# A nanobody against a DUF4124 domain protein

A methionine sits on a short strand in this target, a DUF4124 domain-containing protein from Pseudomonadota, near helices rich in charged side chains. The starting nanobody reaches this site with all three CDR loops. All complexes here are computer models, and all binding outcomes are predictions drawn from them, not measurements.

Target: MKRIALAAATLLAAIAAQAQIYQWQDENNKTVISDRPPIGKVKGARQIEADAPPEGGANGKTLADREMEFRKREKEAREGADQAAKDQRLAAQKKEDCENARRSLNALESGERVAMRDSKGERYYLDDAQRAQEIAKLREDMQASCQ

Starting binder: QVQLVESGGGLVQAGDSLRLSCAASGRLLIGIMDGWFRQALGKEREFVAVILRSGGNTYYTDSVKGRFTISRDNAKNTVYLQMNSLKPEDTAVYYCARWFFDYENGILSVSDNKYWGQGTQVTVSS

Computed backbone of the complex, before any changes:
């Protein structure tokens, strides 16, 4: 398992084909755009590539321009949500870490014995000097990180 | 998620040295104790060494005393295991872990509540 990256692994992803879009004119010469092929005899039927921008528009904005604006807005919203989620996770991590540090500091300061395990699994206890060292270090780290 | 990331394992010959590193990714993770465990094929994970946060309080399993040294660099949030005079019996996956104190029956002890790394393989051939 820890034979790290001796060979480049190629990720094979199944890429779903895009839905097809069809354009034709009905019997009243009205342009129809649909995700279904036309039924029956129609004129001007063609398949539209989803990424091809259409030309024309009296107001200077094409359909491609509107899609780009929508996709930009959607991307910005997704990036904002991703950043908010990351910030929330970092805040929760800091809160948890500082709560654990405070519990440890309270325990060391309580006067209760602090047990460790030796190489045989038997308990041994911190002496007063060791306890004082750990209290001092925890206070220093909490002052730097938890205020 | 906070992750501990081990590095420095490998294949070496008996008598060689290796230094393992364990870095905490992300924000500073304030724990009380960091340590190394190892698991040989077909055996349970066993304690190797531990260091408390101050850096001055260390403990070792008997089979590694005098050969292994645990240390820490709090500025880098990294714990090291210097392994000298390696023996084939030291072959194992080495895991780092970070613990907090736990309260049980009026005694505070190092708990099962901890963060683990994914492990790094150390193989010592004769």

Numbering runs sequentially along each chain. Substitutions are always in the binder, and each mutant is compared with the baseline, the best design so far.

## CDR3 along the helix and strand

Binder F101 rests against target S104, L108 and V114, while binder G106 and I107 only graze the target. Which direction does predicted binding move with F101M/G106M/I107S?

Sharply upward, and this mutant becomes the baseline. The binder repositions: M101 hydrogen-bonds to target S104 through backbone, M106 meets target V114, and S107 makes no lasting contact. Flexible methionines may suit this nonpolar patch, though no substitution can be credited alone.

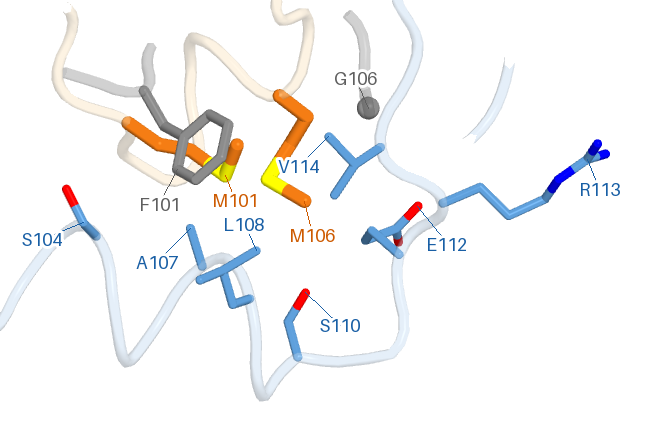
F101M and G106M near target S104, L108 and V114, with old side chains gray, new ones orange and target residues blue. Only one of the repeated predictions is pictured each time, with dashes for its possible hydrogen bonds; the description keeps to bonds found in a majority of the models.

Binder Y103 brushes target A107, and binder V110 has no steady partner. Assume Y103I/V110P were introduced. Is binding predicted to drop?

No, it is predicted to rise, and both are kept. I103 settles against target A107 and E112, perhaps fitting better than a ring. P110 stays off the target but could stiffen the loop.

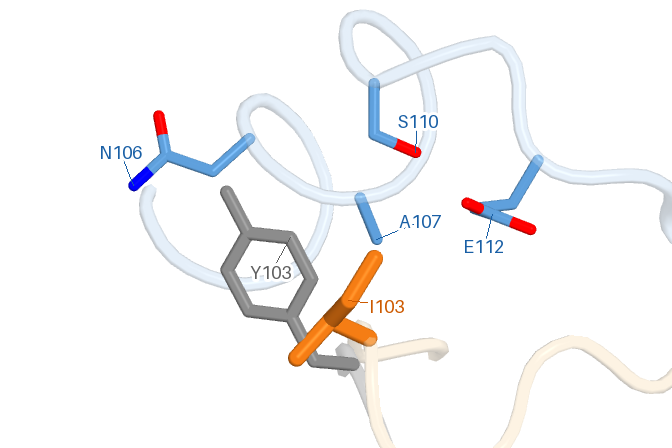
Y103I beside target A107, S110 and E112.

## CDR2 and CDR3 across the site

Neither binder G56 nor N113 holds a target contact. Is predicted binding lower or higher after G56S/N113P?

Neither; it is essentially the same, so the baseline stays. S56 hydrogen-bonds to target Q133 and P113 finds no partner. Binder N57 loses a hydrogen bond to target Q130, so gains and losses may cancel.

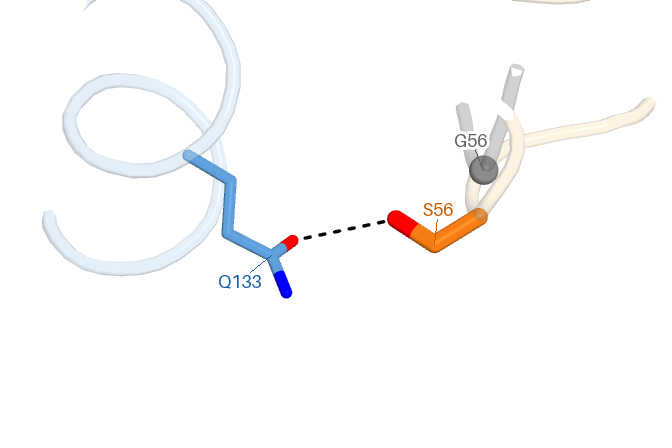
G56S beside target Q133.

Binder L52 touches target L126 and E134, binder L108 lies on target V114, M116 and Y125, and binder Y115 skims target E96. Which way does predicted binding move with L52P/L108F/Y115K?

Steeply downward, and the mutant is discarded. No reliable complex emerges, so new contacts cannot be read. Replacing both interface leucines may remove important nonpolar support.

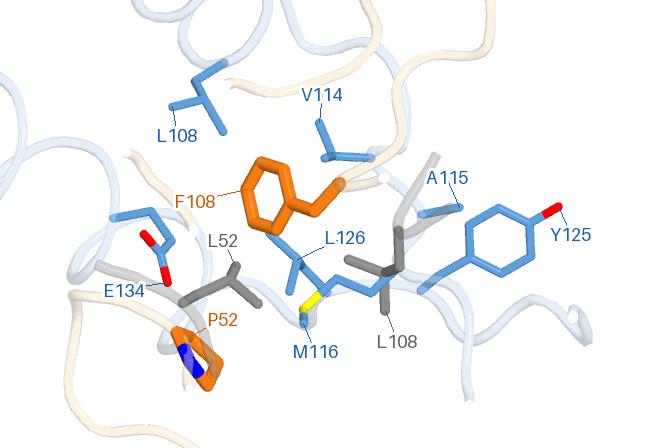
L108F and L52P with target V114, M116, Y125, L126 and E134.

Binder F100 leans on target N100, and binder D102 forms a salt bridge with target R103. Assume F100L/D102G were introduced. Is binding predicted to drop?

Yes, by a lot, and neither is kept. L100 loses hold of the target, and G102 only grazes target S104. Giving up a broad ring and a charge pair together probably loosens CDR3 from this helix.

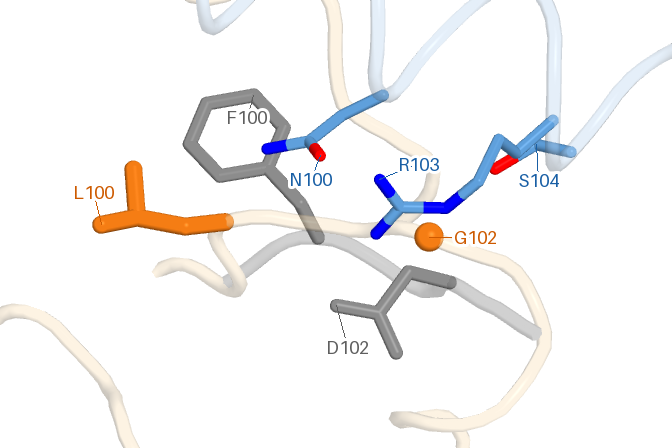
F100L and D102G near target N100, R103 and S104, with the old binder laid onto the new pose.

Binder G56 still has no steady partner. Is predicted binding lower or higher after G56S alone?

Essentially the same, and glycine stays. S56 now merely brushes target Q133, suggesting that its earlier hydrogen bond is marginal. The bridge from binder D102 to target R103 also disappears, without evident cost.

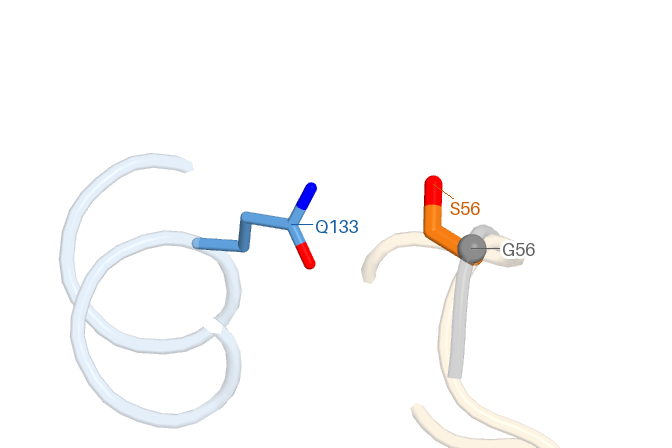
G56S next to target Q133.

## The nonpolar contacts of the three loops

Binder I30 touches target A101, binder L108 covers target V114, M116 and Y125, and binder K114 has no partner. Which direction does predicted binding move with I30V/L108R/K114R?

Far downward, leaving the baseline unchanged. The binder sits differently, V30 meets target D97, and neither arginine holds a contact. A charge probably suits the nonpolar strand surface poorly, though the other substitutions may share the blame.

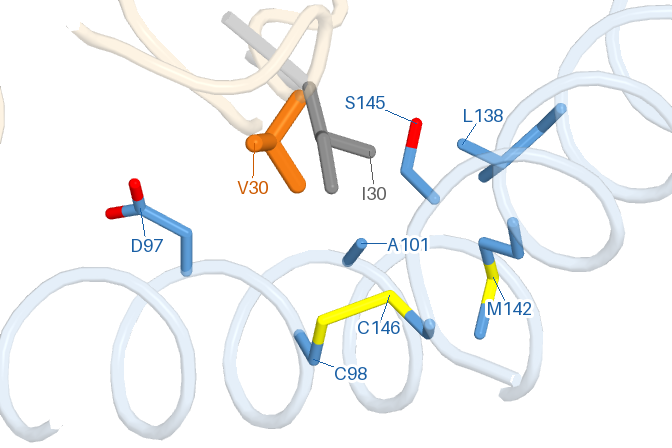
I30V near target D97, C98 and A101.

Binder I32 grazes target S104 and L108, binder N57 hydrogen-bonds to target Q130 and E134, and binder L108 lies along the strand. Assume I32M/N57F/L108F were introduced. Is binding predicted to drop?

Yes, steeply, and the mutant is set aside. In a shifted complex, M32 has no partner, F57 touches target M116, L126 and Q130, and F108 slides to target M116, R117 and D118. The phenylalanine at 57 cannot make asparagine's side-chain hydrogen bonds, and the two rings may crowd the site.

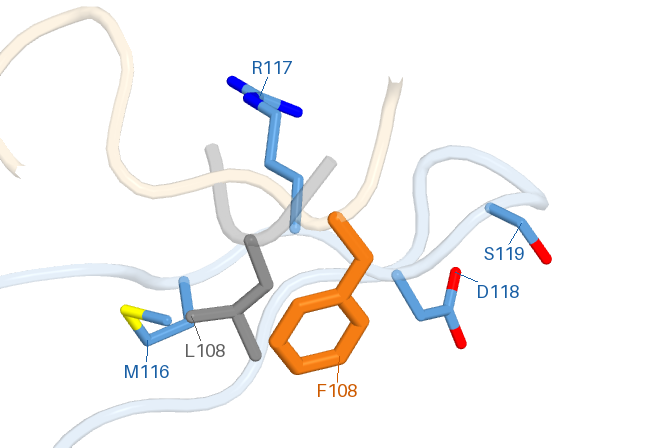
L108F beside target M116, R117 and D118, with the old binder laid onto the new pose.

Binder Y59 rests on target Y125 and L126 and hydrogen-bonds to target Q130. Is predicted binding lower or higher after Y59V?

Higher, and V59 joins the baseline. It touches target D118, while binder L52 gains target M116 and binder L28 gains target D97. The compact side chain may let the loops seat better, outweighing the lost hydrogen bond.

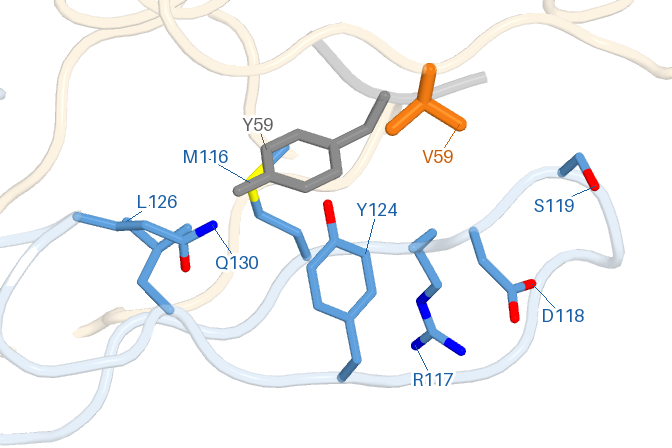
Y59V among target M116, D118, L126 and Q130.

Binder I103 now only skims target A107, S110 and E112, and binder Y115 hydrogen-bonds to target N100. Which way does predicted binding move with I103L/Y115M?

Sharply downward, so neither is retained. L103 reaches target L108, but M115 holds nothing, and binder F100 loses target N100. Removing the tyrosine hydroxyl may unseat this part of CDR3, though the leucine could contribute.

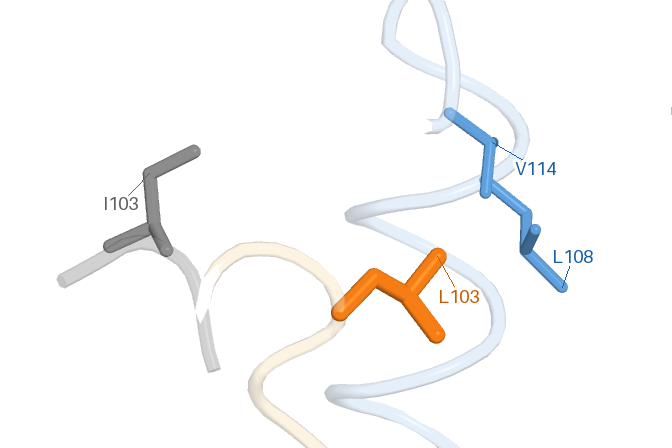
I103L near target L108 and V114, with the old binder laid onto the new pose.

## CDR1 and the acidic helix

Binder R27 forms salt bridges with target E96 and D97. Binder L52 touches target M116, L126 and E134, and binder L108 pairs backbones with target A115. Assume R27H/L52M/L108P were introduced. Is binding predicted to drop?

Yes, and the baseline stands. M52 keeps the same partners, but H27 trades the bridges for contact with target L90, and P108 barely reaches the strand. Likely causes are histidine's lack of a dependable charge and proline's missing backbone NH.

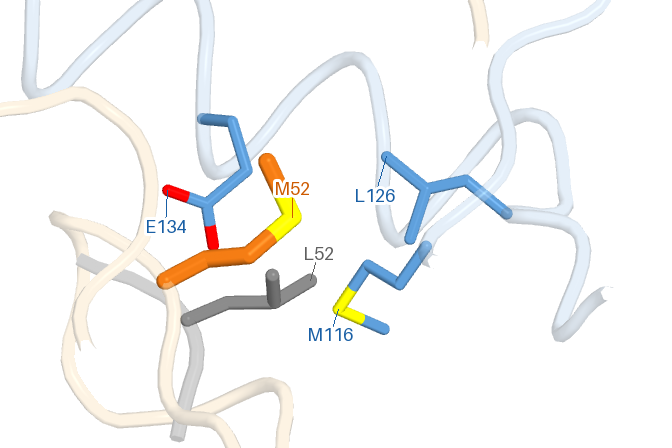
L52M against target M116, L126 and E134.

Binder L28 nestles against target K94, D97 and S145, binder L29 brushes target D97, and binder I30 touches target A101. Is predicted binding lower or higher after L28F/L29Y/I30L?

Lower, so all three are dropped. L30 spreads across target D97, C98, A101, D141 and M142, but both rings only skim the surface, and binder R27 loses its bridge to target E96. The aromatics may fit too poorly for L30 to compensate.

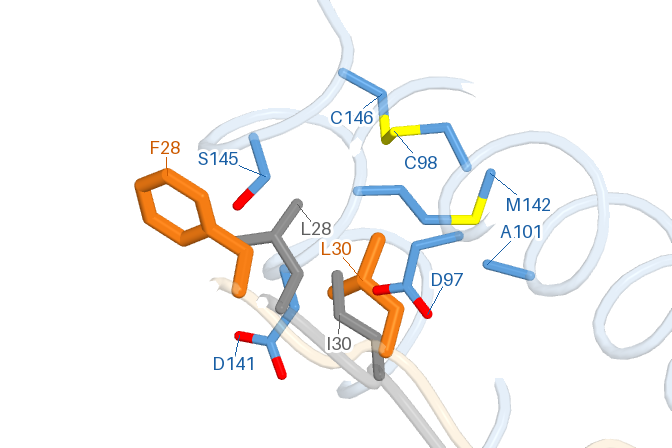
I30L and L28F near target D97, A101, M142 and S145.

Binder R27 bridges to target E96 and D97, binder V59 touches target D118, and binder M101 lies against target S104, A107 and V114. Which direction does predicted binding move with R27T/V59R/M101I?

Downward, and the baseline holds. I101 keeps those partners and adds target L108, R59 moves to target Y124, and T27 loses contact. The missing positive charge at 27 is again a plausible cause, though not an isolated one.

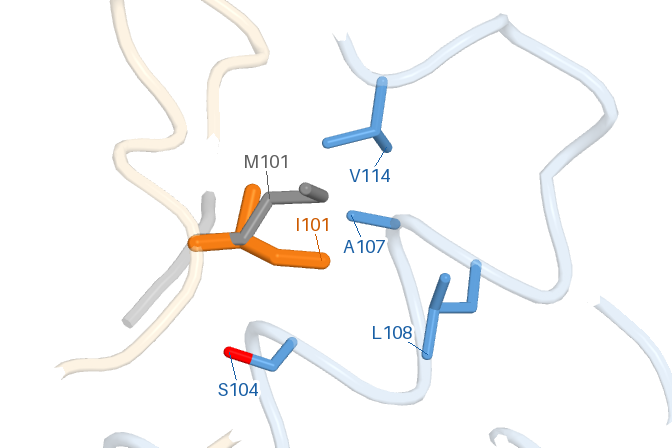
M101I among target S104, A107, L108 and V114.

## The CDR2 tip and the flanks of CDR3

Binder L52 sits against target M116, L126 and E134, and binder S54 hydrogen-bonds to that glutamate. Assume L52S/S54M were introduced. Is binding predicted to drop?

Yes, heavily, and the mutant is rejected. The modelled complex is too uncertain to show contacts. Putting a polar group on a nonpolar patch while removing a hydroxyl beside a carboxylate probably mismatches both spots.

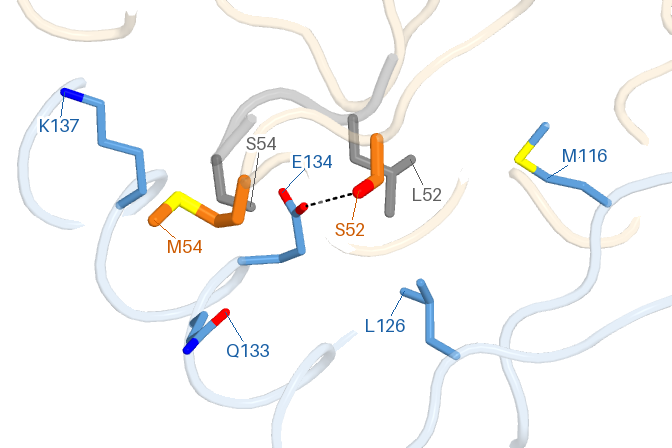
S54M and L52S with target M116, L126, Q133, E134 and K137.

Binder K114 makes no steady target contact. Is predicted binding lower or higher after K114R alone?

Lower, so lysine stays. R114 has no partner either, and binder K65 loses its hydrogen bond to target S119. The contacts do not explain how this conservative substitution acts.

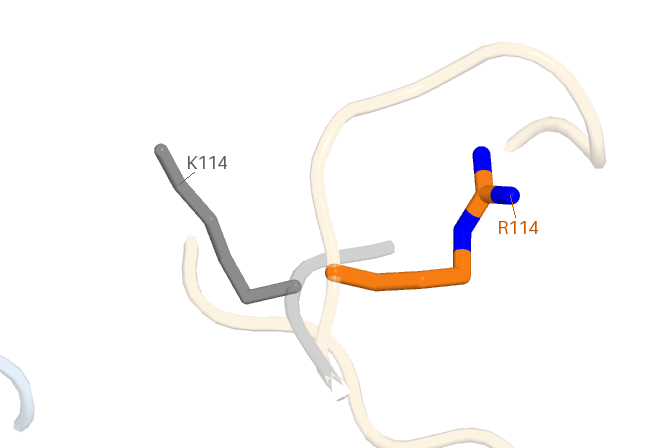
K114R, with no target residue close enough to be drawn.

Binder F100 leans on target N100, while binder M106 touches target A107, E112 and R113 and pairs backbones with target A115. Which way does predicted binding move with F100R/M106G?

Far downward, and neither is kept. The binder shifts, with R100 still on target N100 but G106 only grazing target A115. Losing methionine's grip seems a likely cause, though arginine may also contribute.

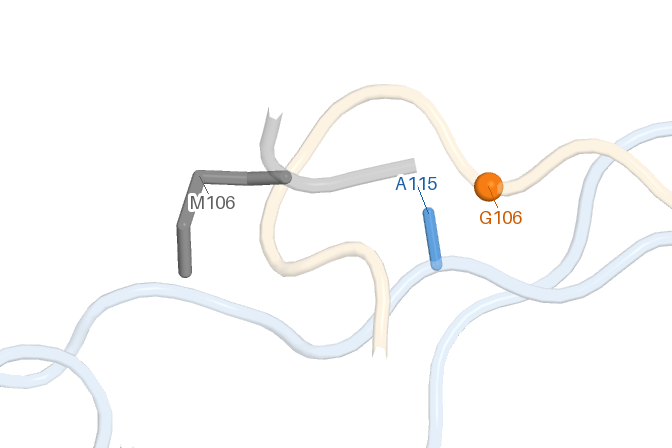
M106G near target A115, with the old binder laid onto the new pose.

## The whole interface

The best design carries Y59V/F101M/Y103I/G106M/I107S/V110P. It has a confidently modelled interface and is predicted to bind far better than the start.

Final binder: QVQLVESGGGLVQAGDSLRLSCAASGRLLIGIMDGWFRQALGKEREFVAVILRSGGNTVYTDSVKGRFTISRDNAKNTVYLQMNSLKPEDTAVYYCARWFMDIENMSLSPSDNKYWGQGTQVTVSS

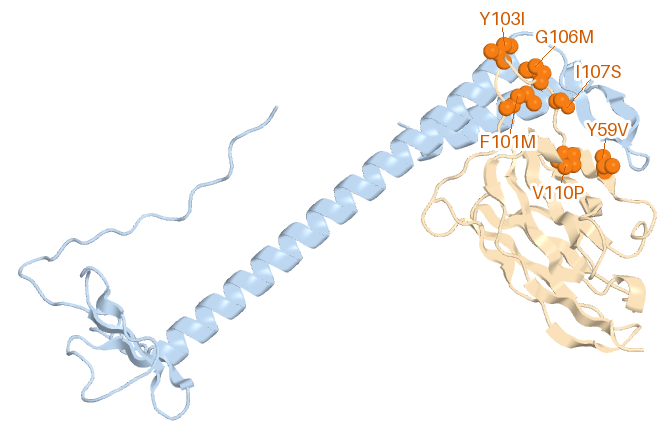
The final complex, with the target pale blue, the binder pale orange and side chains that differ from the start as orange spheres.

Because most substitutions come in groups, individual preferences are largely inferred. The predictions favor nonpolar, non-aromatic side chains around target A107, V114 and M116: binder M101, M106 and L108, with the latter two pairing backbones with target A115. In CDR2 they favor L52 against target M116 and L126, a compact valine over tyrosine at 59, and hydrogen-bonding S54 beside target E134.

Along the helices, the favored design sets binder R27 against target E96 and D97 with binder L28 alongside, binder R53 against target D141, and binder F100 and Y115 at target N100. The predictions disfavor combinations that remove the charge at 27 or the rings at 100 and 115, put aromatics at 28 and 29, or replace the leucines at 52 and 108. Even away from the target, arginine at binder position 114 is predicted to weaken binding.